Nanobody variants against a GLPGLI family protein

A tryptophan on a strand marks the binding site on this GLPGLI family protein from Bacteroidota. The site also includes other aromatic rings, aliphatic side chains and glutamates.

Target sequence: MTKLIFIITTLLYCTITFGQDSITEKDSYFPLAKGISKTLTWYKNKYREVIKDTITFEGEVYTQVAQIFPPDETINMYYRNSNDTIYYFNEVKRTDMPFFSINPVEGETTANGTVRKVGATLKTPKGKLADLLVIEMLYASGQKDTRYYKKGLGLVAVKNNGRLVCYYVPD

Starting nanobody (VHH) sequence: EVQLVESGGGLVQPGGSLTLSCAASGFSSDIKVMAWYRQAPGKKRELVAFILNKSITVYMDSVKGRFTISRDNAKNSVYLQMNSLRAEDTAVYYCAASSGIFSASSWGQGTLVTVSS

Co-folded model of the target and the binder:
Amino acid sequence: MTKLIFIITTLLYCTITFGQDSITEKDSYFPLAKGISKTLTWYKNKYREVIKDTITFEGEVYTQVAQIFPPDETINMYYRNSNDTIYYFNEVKRTDMPFFSINPVEGETTANGTVRKVGATLKTPKGKLADLLVIEMLYASGQKDTRYYKKGLGLVAVKNNGRLVCYYVPD
Amino acid sequence: EVQLVESGGGLVQPGGSLTLSCAASGFSSDIKVMAWYRQAPGKKRELVAFILNKSITVYMDSVKGRFTISRDNAKNSVYLQMNSLRAEDTAVYYCAASSGIFSASSWGQGTLVTVSS
């Protein structure tokens, strides 16, 4: 009895460990694995978003995400995942701000947004997107951003005050 | 924390011109994006123009060809040259600064532009 229970527990532990690591990035609405890249259009400017190596700021490990605007402009952004919450390091404010959970529940509200829909669709000039996480961010200014995330890709569209201003460009 | 101070608003006739200025201070990191937004009474705040670093610019369609955003990195200032002004350009204009194109912005207090005959 005791040996059988111990063997089953060990087997389940090993299985869960291997499966969780492999599935997390493919099933994440905000993947941070090095080498993931995509092309988007932002106000008719194409840019490439590339997930790069990690860097350490003040004892925290961040993933560098580069937004590359031809011919020669690059914005580097820094994110970290802590307990399935994505944090954004705001270089202007020097703050480490929670952004959202990659395990969303419809109606859940954070300081920066509300999960409005899981499994949404969206038409774009480059095609229809499906299975989207929809987060609405309402600012004190009265501005509203609606952000669309797809598992394995991350951000794939943004509306500002109902206008589609950013969308994914398939390779 | 970043402080943003707008200036240059005022009353102008249709077809006239104004230059808005925004000075940024109190920061220790590189500001990647500076922008102008506007908010008319009873309307949502909307983008007017972005400038990414010194060279990539974005304009809303209704201001293209009439408005020009520019930036002086030595002074950490952004400008909005507004030409051929129309009544629908009447709004409070806000300067914004951020570390990225989808990052939370720091905002100025706003400067009022009134275009009326």

All structures and binding effects here come from computation rather than measurement. Residues are numbered sequentially along each chain, and mutations are always in the binder. Each variant is compared with the parent, the best design so far, and only an improvement is carried forward.

D30 in CDR1 and S98 in CDR3 both graze target V92. Do D to L at position 30 and S to Y at position 98 hurt predicted binding? No, it is essentially unchanged. L30 rests against target E91 and V92, while Y98 finds no steady partner. Hydrogen bonds also change elsewhere, so gains and losses may cancel.

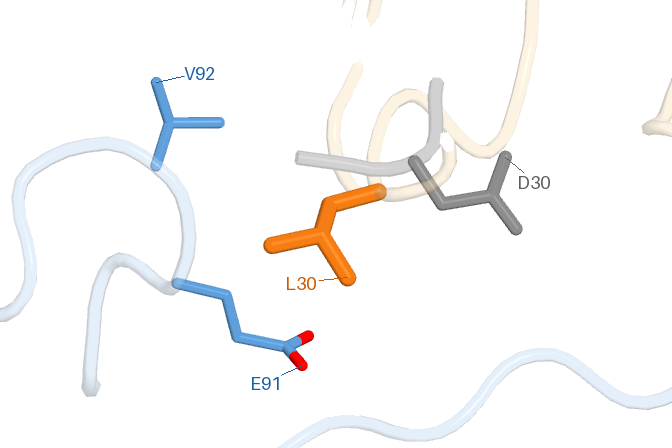
D to L at position 30, with the old side chain gray, the new one orange, and target E91 and V92 blue. Each close-up shows one of several predicted models, with close polar atoms joined by dashes; the text follows the consensus of the predictions, so the two can differ.

I101 in CDR3 sits among target W42, Y47, Q67 and F69. Which direction does predicted binding move with I to M at position 101? Downward. Methionine keeps those neighbors and adds a backbone hydrogen bond to target Q67, but the pose shifts and other contacts break. The longer chain may fit this aromatic pocket awkwardly.

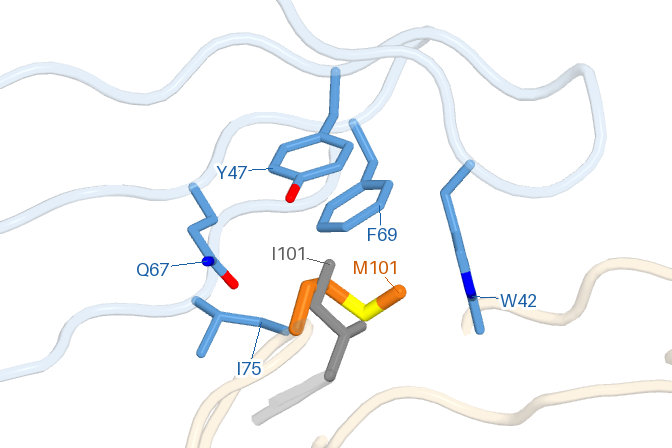
I to M at position 101, with target W42, Y47, Q67 and F69.

I56 in CDR2 lies against target F69 and E73. What verdict describes the predicted binding consequence of I to G at position 56? None. The side-chain packing disappears, but the binder shifts and G56 makes a backbone hydrogen bond to target E73, which may help compensate.

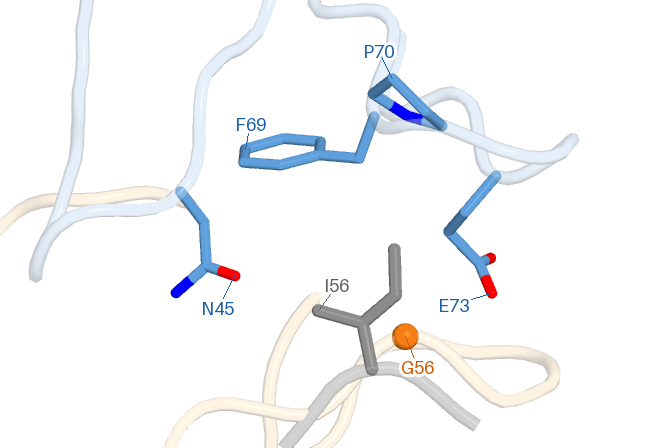
I to G at position 56, with target F69 and E73.

G100 in CDR3 brushes target I75 and Y88. Does G to Y at position 100 hurt modelled binding? Yes, it does. The ring meets target M77, but the pose moves and framework contacts with target V92, S141 and Q143 are lost. There is probably too little room for it.

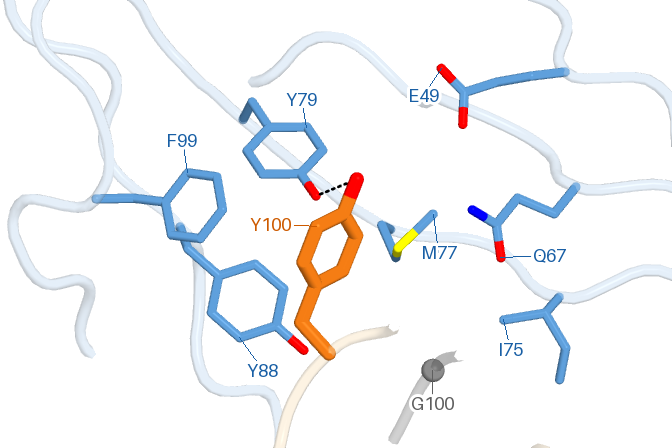
G to Y at position 100, with target I75, M77 and Y88.

V58 in CDR2 touches target W42 and Y43. Which way does computed binding move with V to L at position 58? Downward. Leucine retains only target Y43, though that contact change alone may not explain the decline.

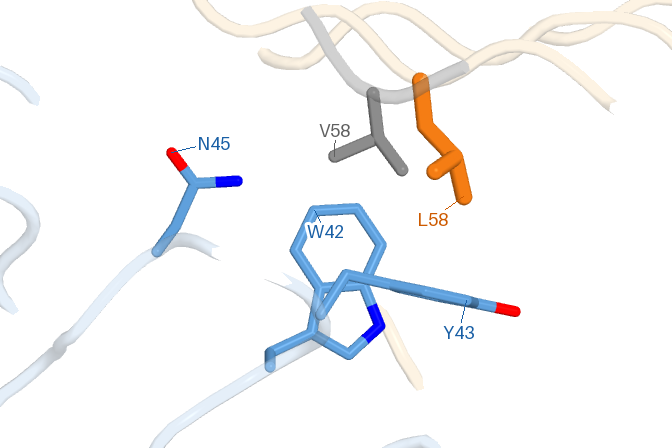
V to L at position 58, with target W42 and Y43.

In CDR3, S103 lies against target Y88 and hydrogen-bonds to it, while G100 skims target I75 and Y88. What is predicted for binding with G to Y at position 100 plus S to G at position 103? Decline. Both new residues make only faint contact, and binder F102 loses its backbone hydrogen bond to target R147. The tyrosine, unfavorable alone, may be sufficient cause.

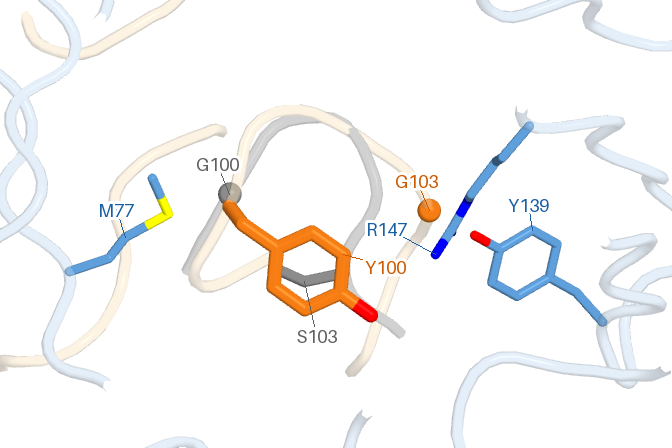
G to Y at position 100 and S to G at position 103, with target M77, Y139 and R147 and the old binder laid onto the new pose.

Binder D30 grazes target V92, and S105 in CDR3 grazes target K93. Do D to L at position 30 and S to P at position 105 hurt predicted binding? No, they help, and this variant becomes the parent. L30 meets target E91 and V92. P105 has no steady contact, but its neighbor A104 now reaches target Y139. Proline restricts the backbone and may steady the loop, although neither mutation is tested alone.

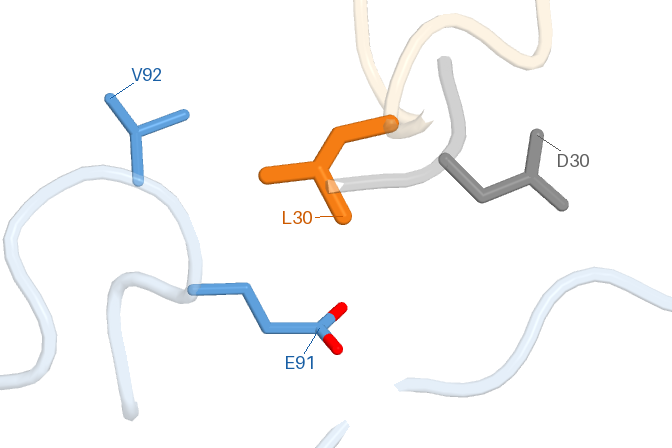
D to L at position 30, with target E91 and V92.

Binder I56 contacts target F69 and E73, and binder I101 occupies the aromatic pocket. Which direction does modelled binding move with I to H at position 56 and I to V at position 101? Downward. H56 keeps its partners and adds hydrogen bonds to target P70 and E73, but binder N53 and S55 lose theirs to E73. V101 no longer reaches target Y47. An underfilled pocket is plausible, but either mutation could be responsible.

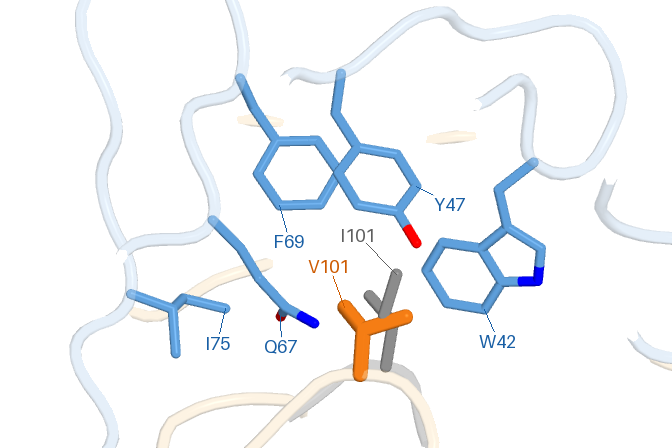
I to V at position 101, with target W42, Y47, Q67 and F69.

Binder I101 still touches target W42, Y47, Q67 and F69. What word sums up the computed binding effect of I to L at position 101? None. Leucine keeps these partners and adds target I75. Matching isoleucine in size and hydrophobicity probably makes it an adequate substitute.

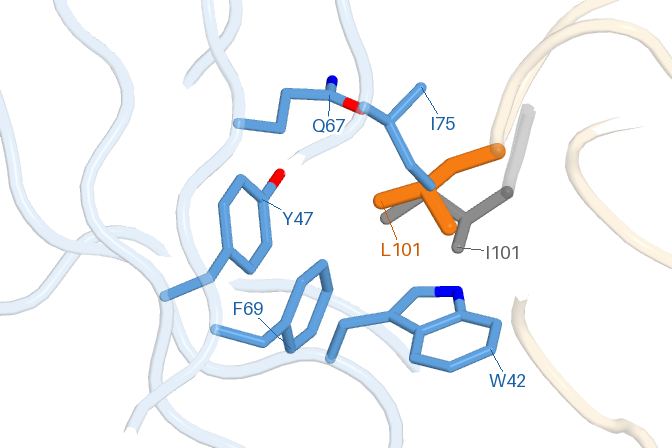
I to L at position 101, with target W42, Y47, F69 and I75.

Binder V58 rests on target W42 and Y43. Does V to H at position 58 hurt predicted binding? No, it helps, and H58 is carried forward. Like leucine, histidine keeps only target Y43, so losing target W42 cannot be decisive. The benefit may come from new contacts elsewhere: binder F50 with target Y43, binder I56 with target N45, and a hydrogen bond from binder K32 to the backbone of target T74.

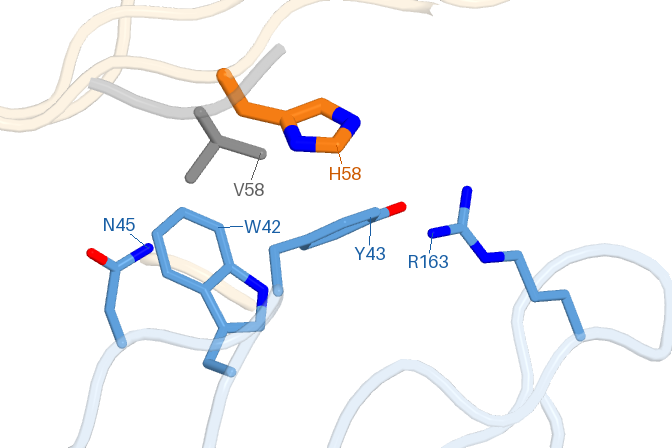
V to H at position 58, with target W42, Y43 and N45.

In CDR1, F27 touches target V92, and L30 touches target E91 and V92. Where does computed binding move with F to W at position 27 and L to K at position 30? Nowhere; it stays flat. W27 keeps target V92, and K30 forms a salt bridge with target E91. The cost of pulling charges from water may offset that pairing.

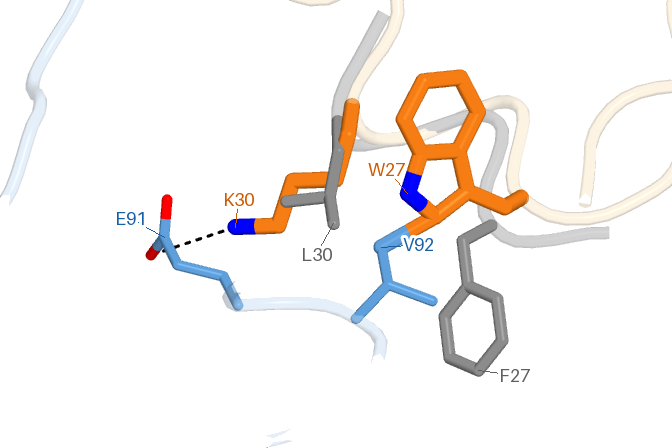
F to W at position 27 and L to K at position 30, with target E91 and V92.

Binder F27 leans on target V92. What is the predicted binding effect of F to Y at position 27? None. Tyrosine makes the same contact, and its hydroxyl appears to add nothing.

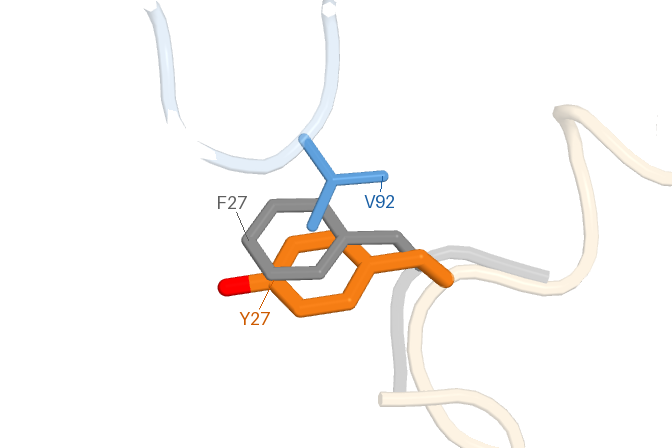
F to Y at position 27, with target V92.

Does F to V at position 27, replacing that same ring beside target V92, hurt modelled binding? No, it is about the same. Valine still reaches this loop residue, suggesting that a modest hydrophobic surface is enough.

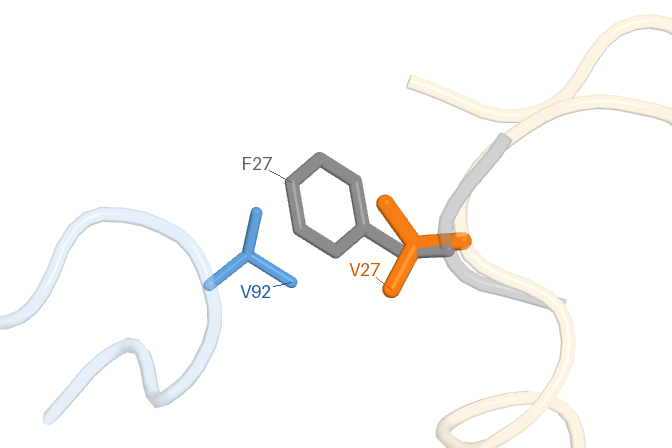
F to V at position 27, with target V92.

Binder I56 now contacts target N45, F69 and E73. Which direction does predicted binding move with I to S at position 56? Downward. Serine only brushes target F69 and P70. Lost packing may contribute, but glycine is tolerated in an earlier parent, so size cannot be everything. Serine lacks the backbone hydrogen bond that may compensate there.

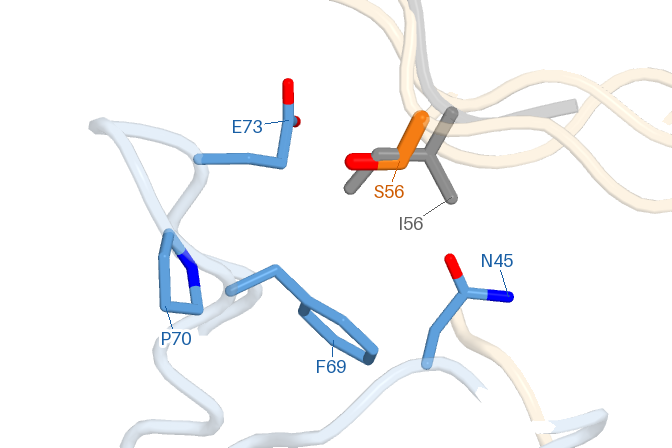
I to S at position 56, with target N45, F69, P70 and E73.

F50 in CDR2 touches target W42 and Y43. F102 in CDR3 nestles among target W42, L155, V158 and C166, with a backbone hydrogen bond to target R147. What word describes predicted binding after F to M at position 50 and F to K at position 102? Decline, and a large one. M50 keeps its partners. K102 forms a salt bridge with target E49 but retains only L155 of the former contacts. Putting a charge in place of a ring on this hydrophobic patch is the likely cost, though that mutation is not isolated.

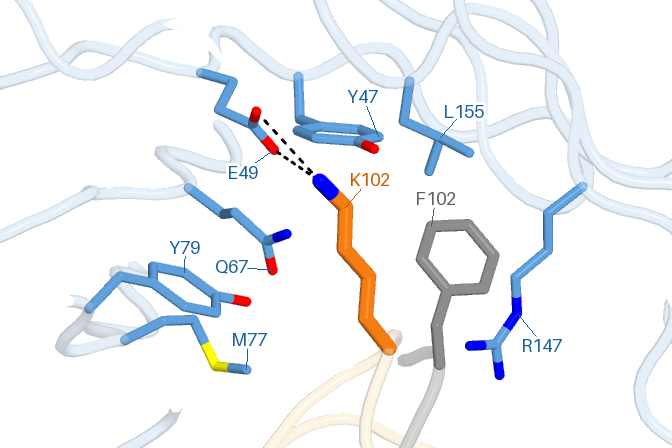
F to K at position 102, with target E49, R147 and L155.

L52 in CDR2 lies against target F69 and I75. Does L to I at position 52 hurt computed binding? Yes. Isoleucine keeps both and adds target W42, while binder K32 loses its bond to target T74 and binder H58 gains one to target Y43. These contacts do not clearly explain the decline.

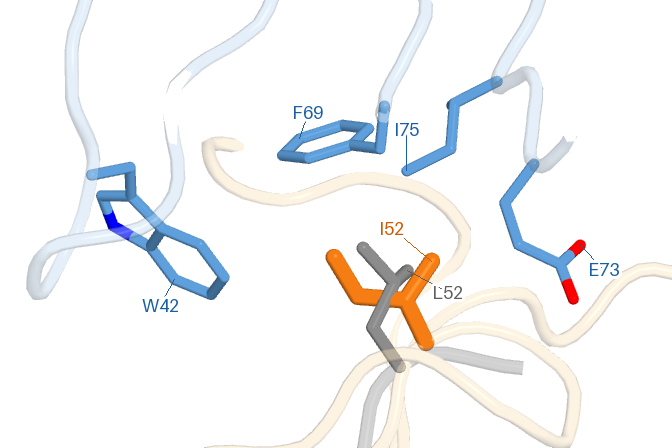
L to I at position 52, with target W42, F69 and I75.

N53 in CDR2 touches and hydrogen-bonds to target E73. Which way does predicted binding move with N to G at position 53? Upward, making this variant the parent. Glycine scarcely reaches target E73, so contacts do not account for the gain. It may let the loop turn with less strain.

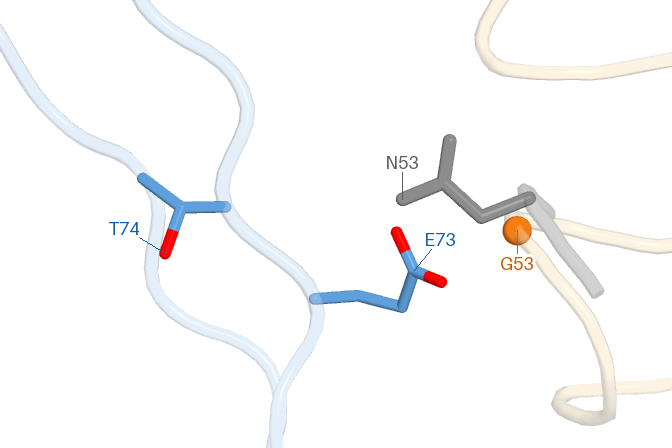
N to G at position 53, with target E73 and T74.

Binder F50 rests on target W42 and Y43, and binder G53 skims target E73. What is the modelled binding consequence of F to M at position 50 and G to L at position 53? Decline. M50 keeps its partners and L53 meets target F69, E73 and I75, while binder K32 loses its bond to target T74. Losing either the ring or glycine's flexibility could outweigh the added packing.

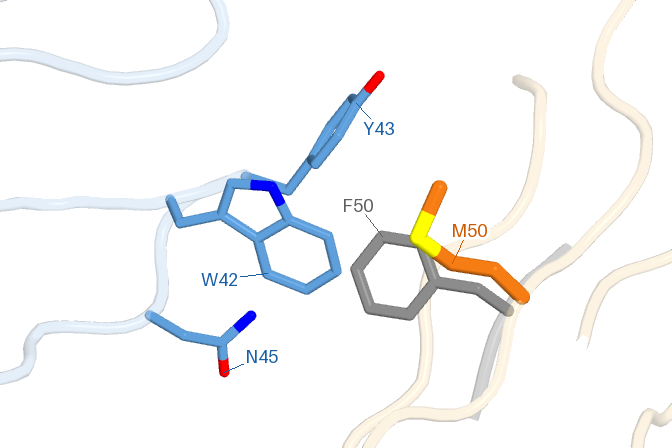
F to M at position 50, with target W42 and Y43.

The best design carries D to L at position 30, N to G at position 53, V to H at position 58 and S to P at position 105. It is predicted to bind far better than the start, with a confidently modelled interface.

Final sequence: EVQLVESGGGLVQPGGSLTLSCAASGFSSLIKVMAWYRQAPGKKRELVAFILGKSITHYMDSVKGRFTISRDNAKNSVYLQMNSLRAEDTAVYYCAASSGIFSAPSWGQGTLVTVSS

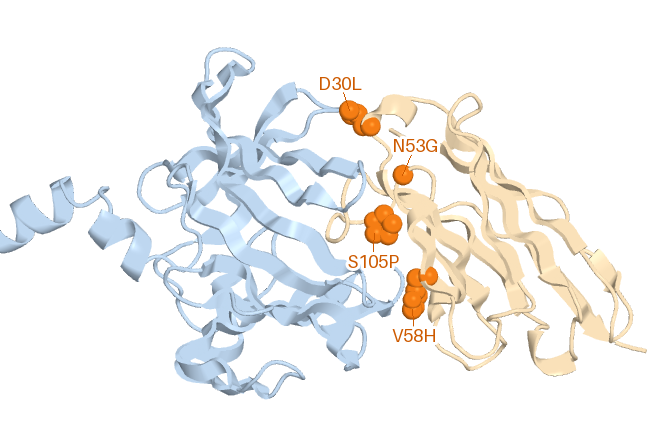
The final complex, with the target pale blue, the binder pale orange and side chains that differ from the start as orange spheres.

The predictions favor a hydrophobic core around target W42 and F69. In the binder's CDR3, that means isoleucine or leucine at 101 and phenylalanine at 102, with glycine at 100. In CDR2, they favor the ring of F50, aliphatic L52 and I56, flexible G53, and H58 beside target Y43. Binder L30 and P105 are favored as a pair, while position 27 accepts aromatic residues or valine.

In the binder, the predictions argue against tyrosine at 100, methionine at 101, isoleucine at 52, serine at 56, leucine at 58, and especially lysine at 102 combined with methionine at 50. Added hydrogen bonds and salt bridges do not reliably improve predicted binding here, so preserving the fit of the hydrophobic core comes first.